Target, a bacterial peptidyl-tRNA hydrolase: MKQVIVIRRDLKMRRGKEIAQGAHASMAALLQGATFEADGSVRVAVDPEARAWLQGAFTKIAVKVNSEEELLAVRDRAVAAGIPHALIQDAGRTEFHGVPTYTALAVGPASTERIDPVTGDLSLY

Starting nanobody, numbered sequentially along its chain: QVQLQESGGGLVQAGGSLRLSCAASGSIIFRADMGWYRQAPGKQREFVAISEVGNTQYAGSVKGRFTISRDNAKNTVYLQMNSLEPEDTAVYYCNVEFFGISYWGQGTQVTVSA

Co-folded model of the target and the binder:
């Protein structure tokens, strides 16, 4: 089981920003469907592959793309494959001059066999 | 999952006012950041205002003229736009941000005539 984090290298984000965007993507892929309970707990329904990922080595792989078009193409492949994913759009409030900007995508968690058709052609970052 | 419906756009003369509303529905609305962006013809969509937990922020071009407010009981965010200028002419979009993911309404047209 693994999760692949896809970063827009062409944006030339400072290192801290890139790390933050990757963290957004990784967490959102799991938490975006969370239920916030009245007792202060947070409940997340996960599929068997996500559960196995959470109980295992928690593996994440970072890869890069060089355009918004490439990033969105990877997202479209994840949708077609039915793989959990999260596409991060930075609001542009502190960077990107007020323009909302797609910065990162998380694909998975899922089995390597299911993820490799989606991200296997991308360069390691 | 999240549905957003903007209303309140229209035609107004320079110096006039409009109030935009955005009603949100779905499972995680009252804790999400809610805000407004706008897109003028031939330009990229740009930030206008956002209501966060305990904070509000405005684009510099609208500070002092626009006020964002929120009614959590109705899951609705408002944008009061005063002292409107022709440069404020755009489609205004409601935005909900949750876990770094953006959700958008269909937009409402605001036209400010000279």
């Amino acid at each position: 089981m693994k999760q692949v984090i896809v970063i827009r290298r062409d944006l030339k984000m400072r290192r801290g920003k890139e790390i933050a965007q990757g963290a957004h993507a990784s967490m959102a892929a799991l938490l975006q469907g969370a239920t916030f309970e009245a007792d202060g707990s947070v409940r997340v329904a996960v599929d068997p592959e996500a559960r196995a990922w959470l109980q295992g080595a928690f593996t994440k792989i970072a890869v890069k793309v060089n355009s918004e078009e490439e990033l969105l193409a990877v997202r479209d492949r994840a949708v077609a494959a039915g793989i959990p994913h999260a596409l991060i759009q930075d609001a542009g409030r502190t960077e990107f001059h007020g323009v909302p900007t797609y910065t990162a995508l998380a694909v998975g968690p899922a089995s390597t066999e299911r993820i490799d058709p989606v991200t296997g052609d991308l360069s390691l970052y | 999952q999240v549905q957003l419906q903007e209303s309140g756009g229209g035609l107004v003369q320079a110096g006039g006012s409009l109030r935009l509303s955005c009603a949100a529905s779905g499972s995680i609305i009252f804790r999400a950041d809610m805000g407004w962006y706008r897109q003028a013809p031939g330009k990229q969509r740009e930030f206008v205002a956002i209501s966060e937990v305990g904070n509000t922020q405005y684009a510099g071009s609208v500070k002092g003229r626009f006020t964002i407010s929120r009614d959590n009981a109705k899951n609705t965010v408002y944008l009061q736009m005063n002292s409107l200028e022709p440069e404020d002419t755009a489609v205004y979009y409601c935005n909900v941000e949750f876990f770094g993911i953006s959700y958008w309404g269909q937009g409402t047209q605001v036209t400010v005539s000279a």

Nothing here is measured in a laboratory: every structure is modelled, and each effect is called from the computed interface.

## Step 1: F99M

F99M in the binder is predicted to leave binding as it is. In CDR3, Phe99 rests against the target's helical Ala28, Leu31 and Gln32 and the strand residue Phe36. Methionine keeps only Leu31 and Phe36, so a flexible hydrophobic chain appears to be an adequate substitute. The starting design remains the running best.

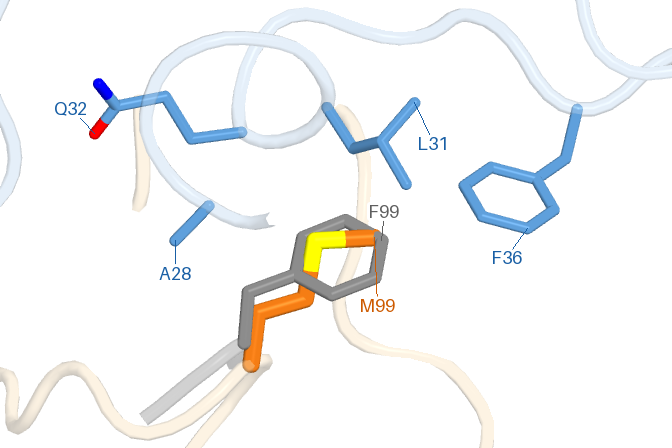
F99M, with the old side chain in gray, the new one in orange, and target Ala28, Leu31, Gln32 and Phe36 in blue. In every panel, a dashed line is a polar contact in that particular model; some don't hold up in repeat predictions, and the text doesn't count them.

## Step 2: I50T/F98P

With I50T/F98P, predicted affinity is retained from the running best. In CDR2, the smaller, more polar Thr50 lies against target Arg93 as isoleucine does. In CDR3, Pro98 gives up the contact between Phe98 and target Phe36, which therefore seems dispensable. Neither swap is kept.

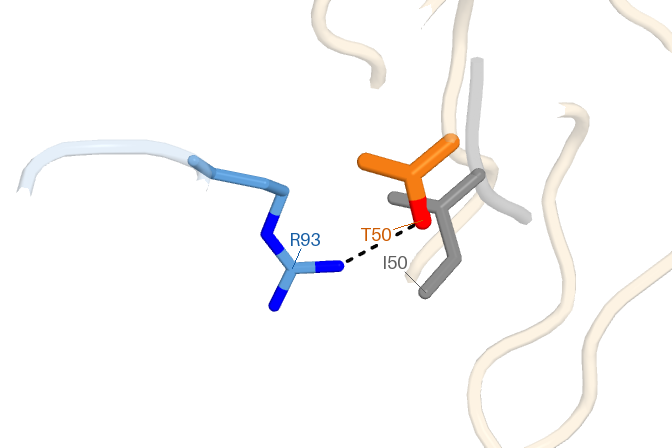
I50T beside target Arg93.

## Step 3: I101L/S102G

I101L/S102G is a probable wash in the model. In CDR3, Leu101 covers target Ala28 and Gln32 just as isoleucine does. Gly102 lacks the serine's hydrogen bond to target Gln89 and only grazes that residue, and binder Phe98 leaves target Phe36. These losses seem affordable, but the pair is not adopted.

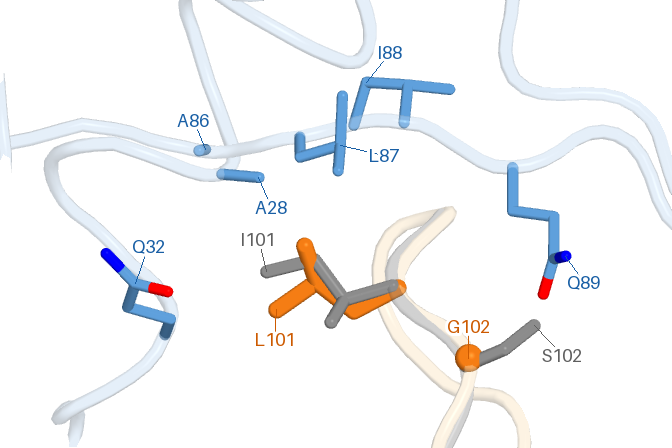
I101L/S102G with target Ala28, Gln32 and Ala86 to Gln89.

## Step 4: R31S/F98W

The computed verdict on R31S/F98W is neutral for binding. Position 31, in CDR1, has no lasting hold on the target as either arginine or serine. Trp98, though larger than phenylalanine, merely brushes target Gln32 and Phe36, while binder Phe99 slips off target Ala28 and Gln32. The running best is unchanged.

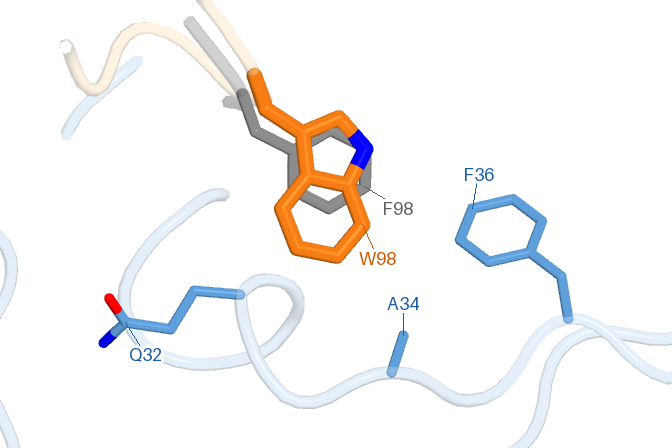
F98W near target Gln32, Ala34 and Phe36.

## Step 5: F98Y/G100D

F98Y/G100D brings a predicted loss in complex formation and is dropped. In the running best, Phe98 touches target Phe36, and CDR3 Gly100 makes a backbone-to-backbone hydrogen bond with target Gln89. The variant cannot be placed reliably, so its contacts offer no explanation. A short, charged aspartate near the target's hydrophobic Ile88 is one possible cause.

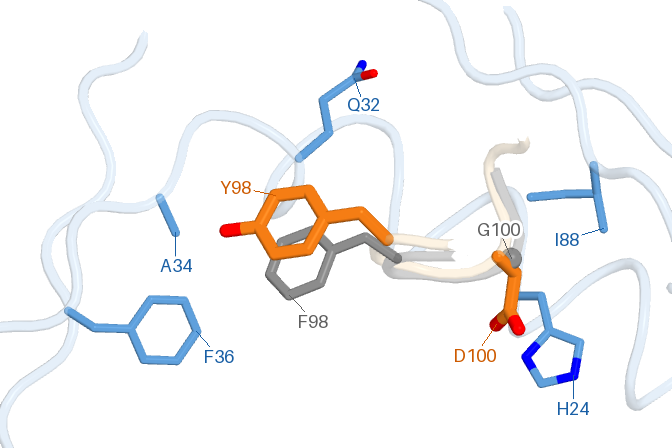
F98Y/G100D with target His24, Gln32, Phe36 and Ile88.

## Step 6: Q57M/F98Y

Q57M/F98Y in the binder leaves modelled binding about the same and is not kept. In CDR2, Met57 settles against target Arg93, which glutamine only skims. Tyr98 trades the contact with target Phe36 for a glancing approach to it and Gln32. Since tyrosine is tolerated here, Asp100 is the likelier cause of the loss in step 5.

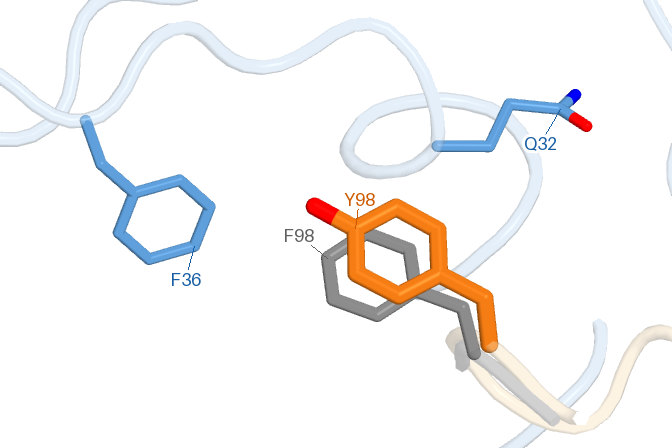
F98Y near target Gln32 and Phe36.

## Step 7: I28P/R31E

With I28P/R31E, expected affinity matches that of the running best. In CDR1, Pro28 loses the isoleucine's contact with target Phe36, and position 31 stays disengaged despite its reversed charge. Binder Phe98 also leaves target Phe36, and framework Phe47 stops leaning on target Gly98. These contacts appear secondary, and neither swap carries forward.

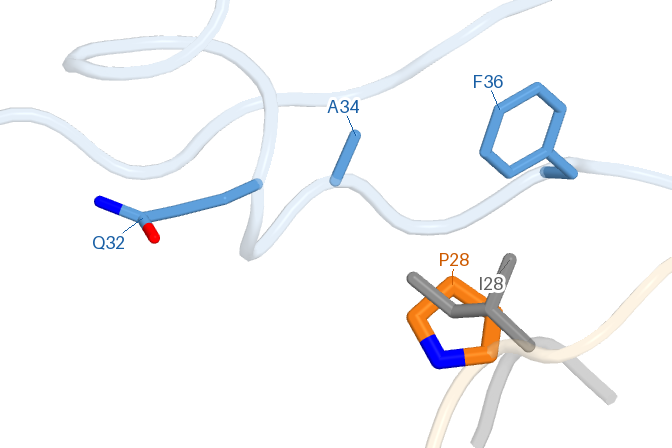
I28P near target Gln32, Ala34 and Phe36.

## Step 8: F99R/G100K

F99R/G100K probably makes no difference to modelled binding. Arg99 retains target Phe36 and hydrogen-bonds to the backbone of target Leu31, replacing a broader nonpolar contact. Lys100 reaches target His24 and Ile88 but lacks the backbone bond to Gln89. The salt bridge from binder Glu97 to target Arg93 also disappears. Gains and losses may cancel, and the starting design stays.

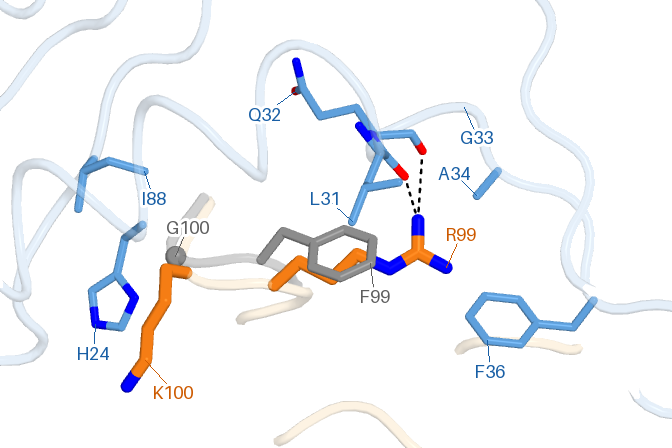
F99R/G100K with target His24, Leu31, Gln32, Phe36 and Ile88.

## Step 9: F99P

F99P is computed to be strongly destabilizing for binding and is discarded. It removes the ring that spans target Ala28, Leu31, Gln32 and Phe36, and no dependable arrangement of the complex emerges. Methionine and arginine are both tolerated here, which suggests that proline is too short to reach Phe36 or distorts the CDR3 backbone.

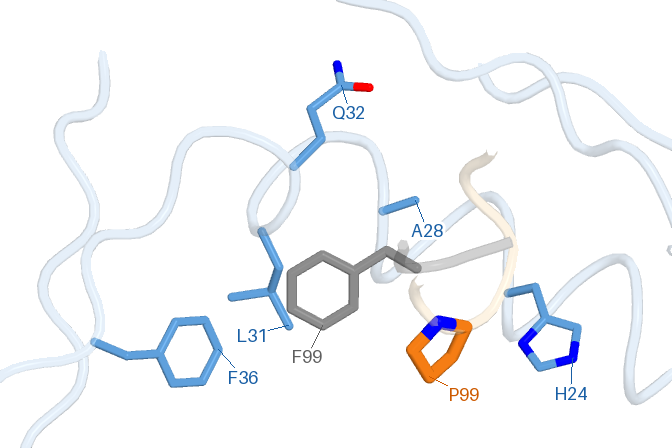
F99P with target His24, Ala28, Leu31, Gln32 and Phe36.

## Step 10: E97Q

E97Q gives a large predicted gain in complex formation and becomes the running best. In CDR3, Glu97 forms a salt bridge with target Arg93. Gln97 instead hydrogen-bonds to the backbone of target Gln89 and sits against Ala91, while binder Phe98 loses target Phe36. An amide can donate a hydrogen bond where a carboxylate cannot, and it is cheaper to bury, which may explain why it outweighs the salt bridge.

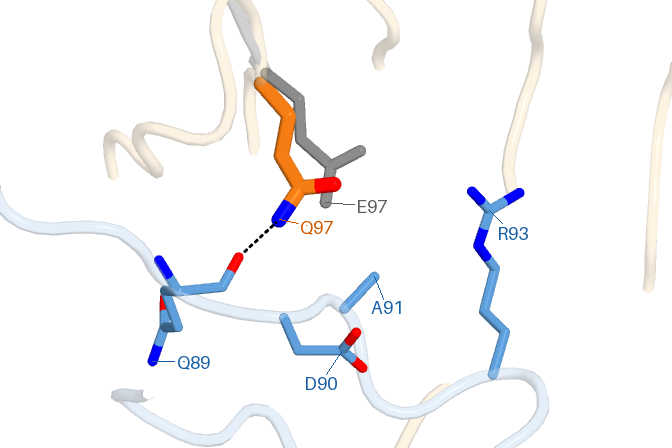
E97Q with target Gln89, Asp90, Ala91 and Arg93.

## Step 11: Q97F/G100V

Q97F/G100V in the binder is predicted to weaken binding, so neither swap is kept. Phe97 lies against target Gln89 and Ala91 but cannot make the glutamine's hydrogen bond. Val100 keeps the backbone bond to target Gln89 and adds His24 and Ile88, while binder Ile29 loses its contact with target Phe36. The missing bond at 97 is a plausible cause, though the swaps are not separated.

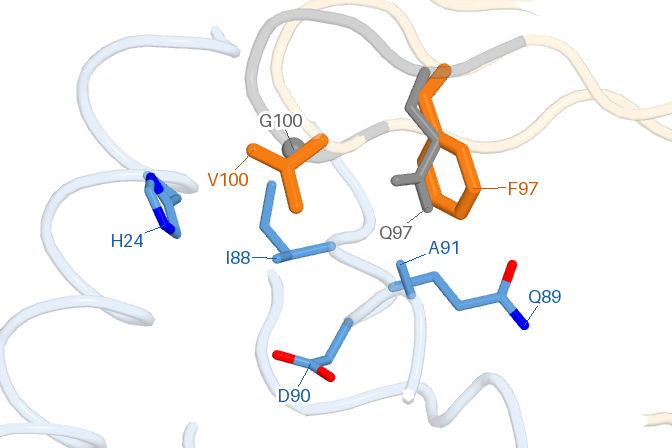
Q97F/G100V with target His24 and Ile88 to Ala91.

## Step 12: Y103F

With Y103F, computed affinity stays level with the running best. This CDR3 position makes no persistent contact with the target as either residue, so removing the hydroxyl presumably changes little. Tyr103 stays.

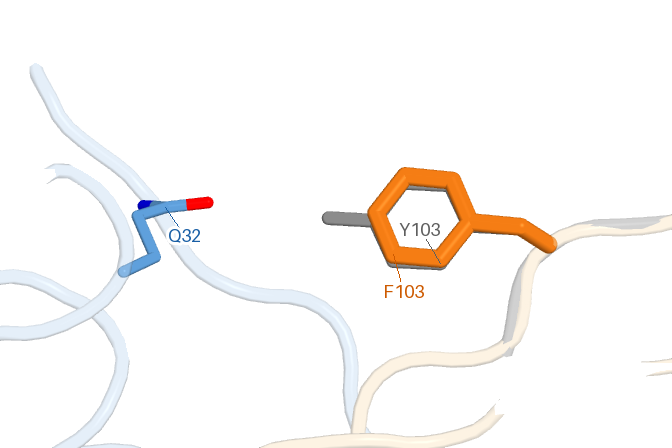
Y103F with target Gln32.

## Step 13: I29L/E52Y

The model rates I29L/E52Y a probable wash. In CDR1, Leu29 loses the isoleucine's contact with target Phe36. In CDR2, Tyr52 gives up the glutamate's salt bridge to target Arg93 and finds no replacement. Neither interaction seems essential in this design, and the swaps are not adopted.

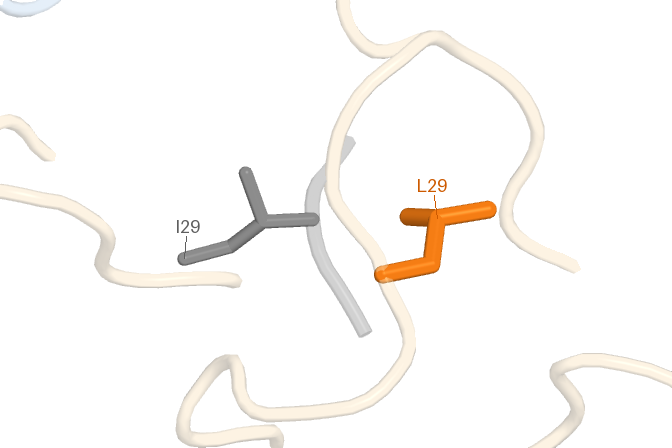
I29L, with the old binder laid onto the new pose and no target residue near enough to draw.

## Step 14: I29V

I29V is expected to be neutral for binding. Valine is a carbon shorter than isoleucine but similarly branched, and it still meets target Phe36. The running best remains the design carrying E97Q alone.

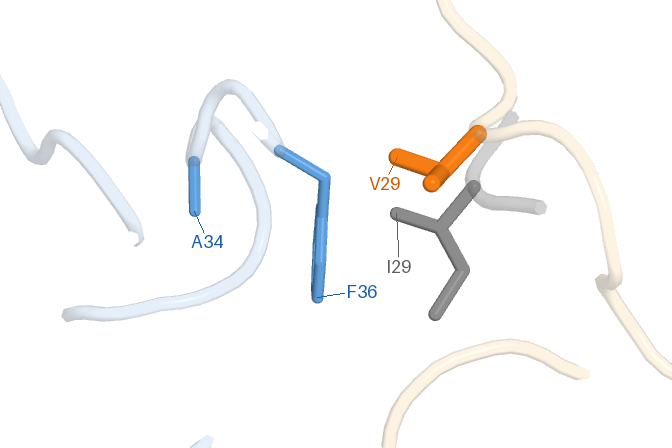
I29V beside target Ala34 and Phe36.

## Step 15: I50W/G100K

I50W/G100K yields a predicted gain in complex formation, and both swaps join the running best. Trp50 still lies against target Arg93, offering a broad aromatic face that can suit an arginine. Lys100 extends to target His24 and Ile88 and, unlike in step 8, preserves the backbone bond to Gln89. Binder Ile29 leaves target Phe36. Either swap, or both, could supply the gain.

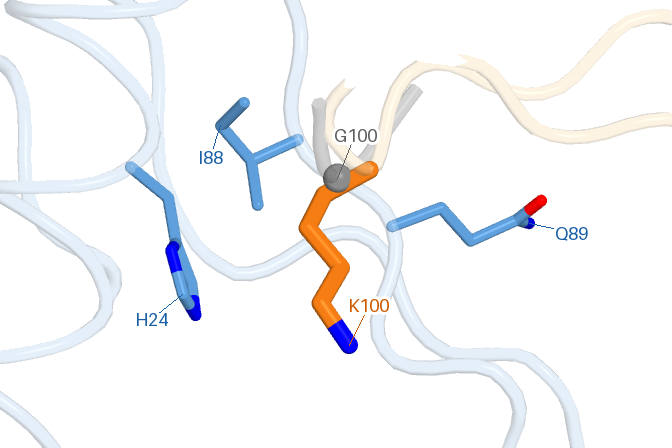
G100K with target His24, Ile88 and Gln89.

## Step 16: Q57D/Q97W

Q57D/Q97W in the binder sharply weakens predicted binding and is dropped. Gln57, which now hydrogen-bonds to and rests against target Arg93, gives way to an aspartate that forms a salt bridge with it. Trp97 presses against target Gln89 and Ala91 without the bond to the Gln89 backbone. The parallel with step 11 points to the aromatic residue at 97, although Asp57 may contribute.

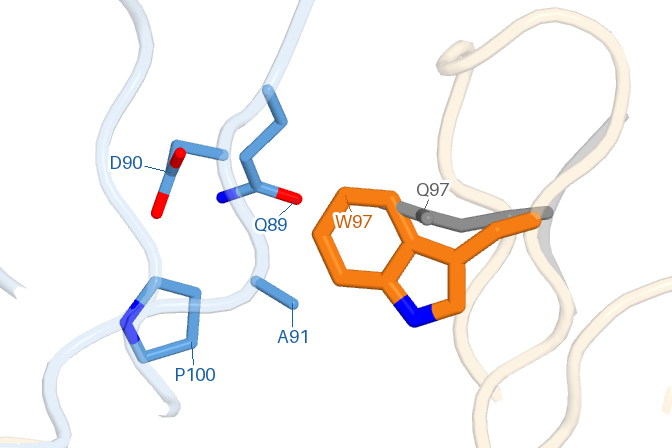
Q97W with target Gln89, Asp90, Ala91 and Pro100.

## Step 17: W50I/K100Q

With W50I/K100Q, predicted affinity falls below the running best, so Trp50 and Lys100 stay. Ile50 still meets target Arg93, and Gln100 keeps target His24, Ile88 and the backbone bond to Gln89. The unchanged partners do not explain the decline. The smaller surface at 50 or the lost charge at 100 could be responsible.

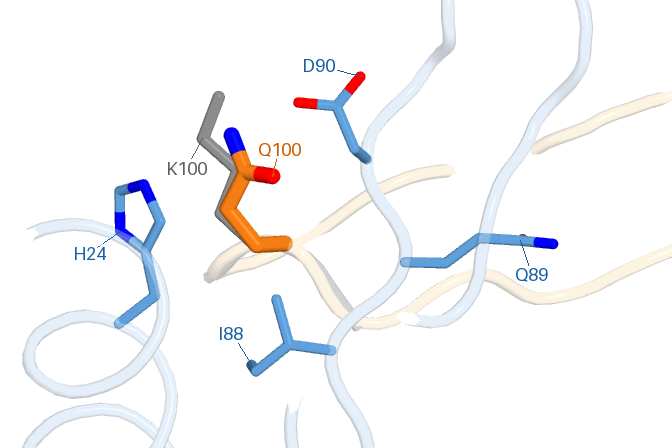
K100Q with target His24, Ile88, Gln89 and Asp90.

## Step 18: I28D/Q57E

I28D/Q57E is a probable improvement in the model and becomes the running best. Position 28 is now out of contact as either residue. Glu57 replaces the glutamine's hydrogen bond to target Arg93 with a salt bridge, while binder Arg31 gains target Phe36 and binder Trp50 gains target Ala91. The salt bridge is a plausible contributor, but it is not isolated, and the shorter Asp57 forms one in the much poorer step 16 variant.

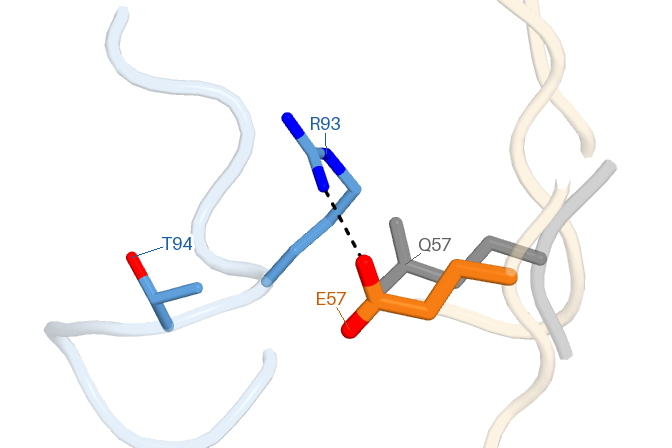
Q57E beside target Arg93 and Thr94.

## Final design and target preferences

The best design overall carries I28D/I50W/Q57E/E97Q/G100K. It has a confidently modelled interface and is predicted to bind far better than the starting nanobody.

Final sequence: QVQLQESGGGLVQAGGSLRLSCAASGSDIFRADMGWYRQAPGKQREFVAWSEVGNTEYAGSVKGRFTISRDNAKNTVYLQMNSLEPEDTAVYYCNVQFFKISYWGQGTQVTVSA

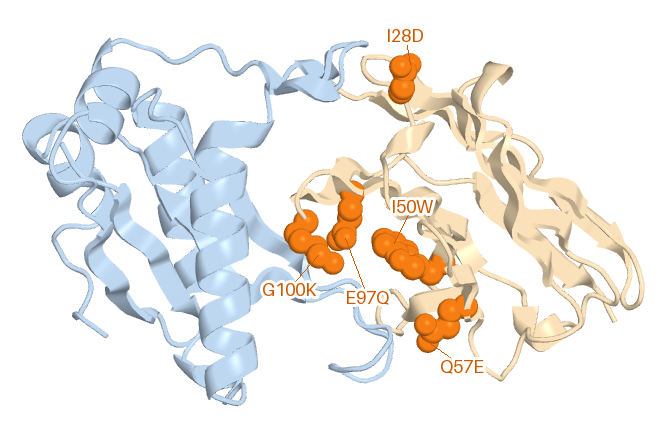
The whole final complex, with the target in pale blue, the binder in pale orange and side chains that differ from the start as orange spheres.

The predictions favor a binder that hydrogen-bonds along the target strand at Gln89. The clearest preference is glutamine at binder position 97, the only swap that gives a gain by itself. The backbone of binder residue 100 also bonds to Gln89, as do binder Ser102, which seems expendable, and Trp104. Lysine at 100, reaching target His24 and Ile88, is favored together with Trp50.

Around target Arg93, the favored arrangement is the aromatic Trp50 with the acidic Glu52 and Glu57, although no single salt bridge is shown to be necessary. Against the target helix and Phe36, position 99 appears to need a sizeable side chain, with phenylalanine, methionine and arginine all tolerated, and position 101 accepts isoleucine or leucine. Binder framework residues Tyr37, Gln44 and Phe47 engage the target loop at Ala91, Arg93 and Gly98 to Pro100, but like Trp104 they are never varied. Binder positions 28, 29, 31, 98 and 103 look permissive.

The predictions argue against proline at 99 and a return to glutamate at 97. On the weaker evidence of paired swaps, they also disfavor aromatic residues at 97 and aspartate at 100.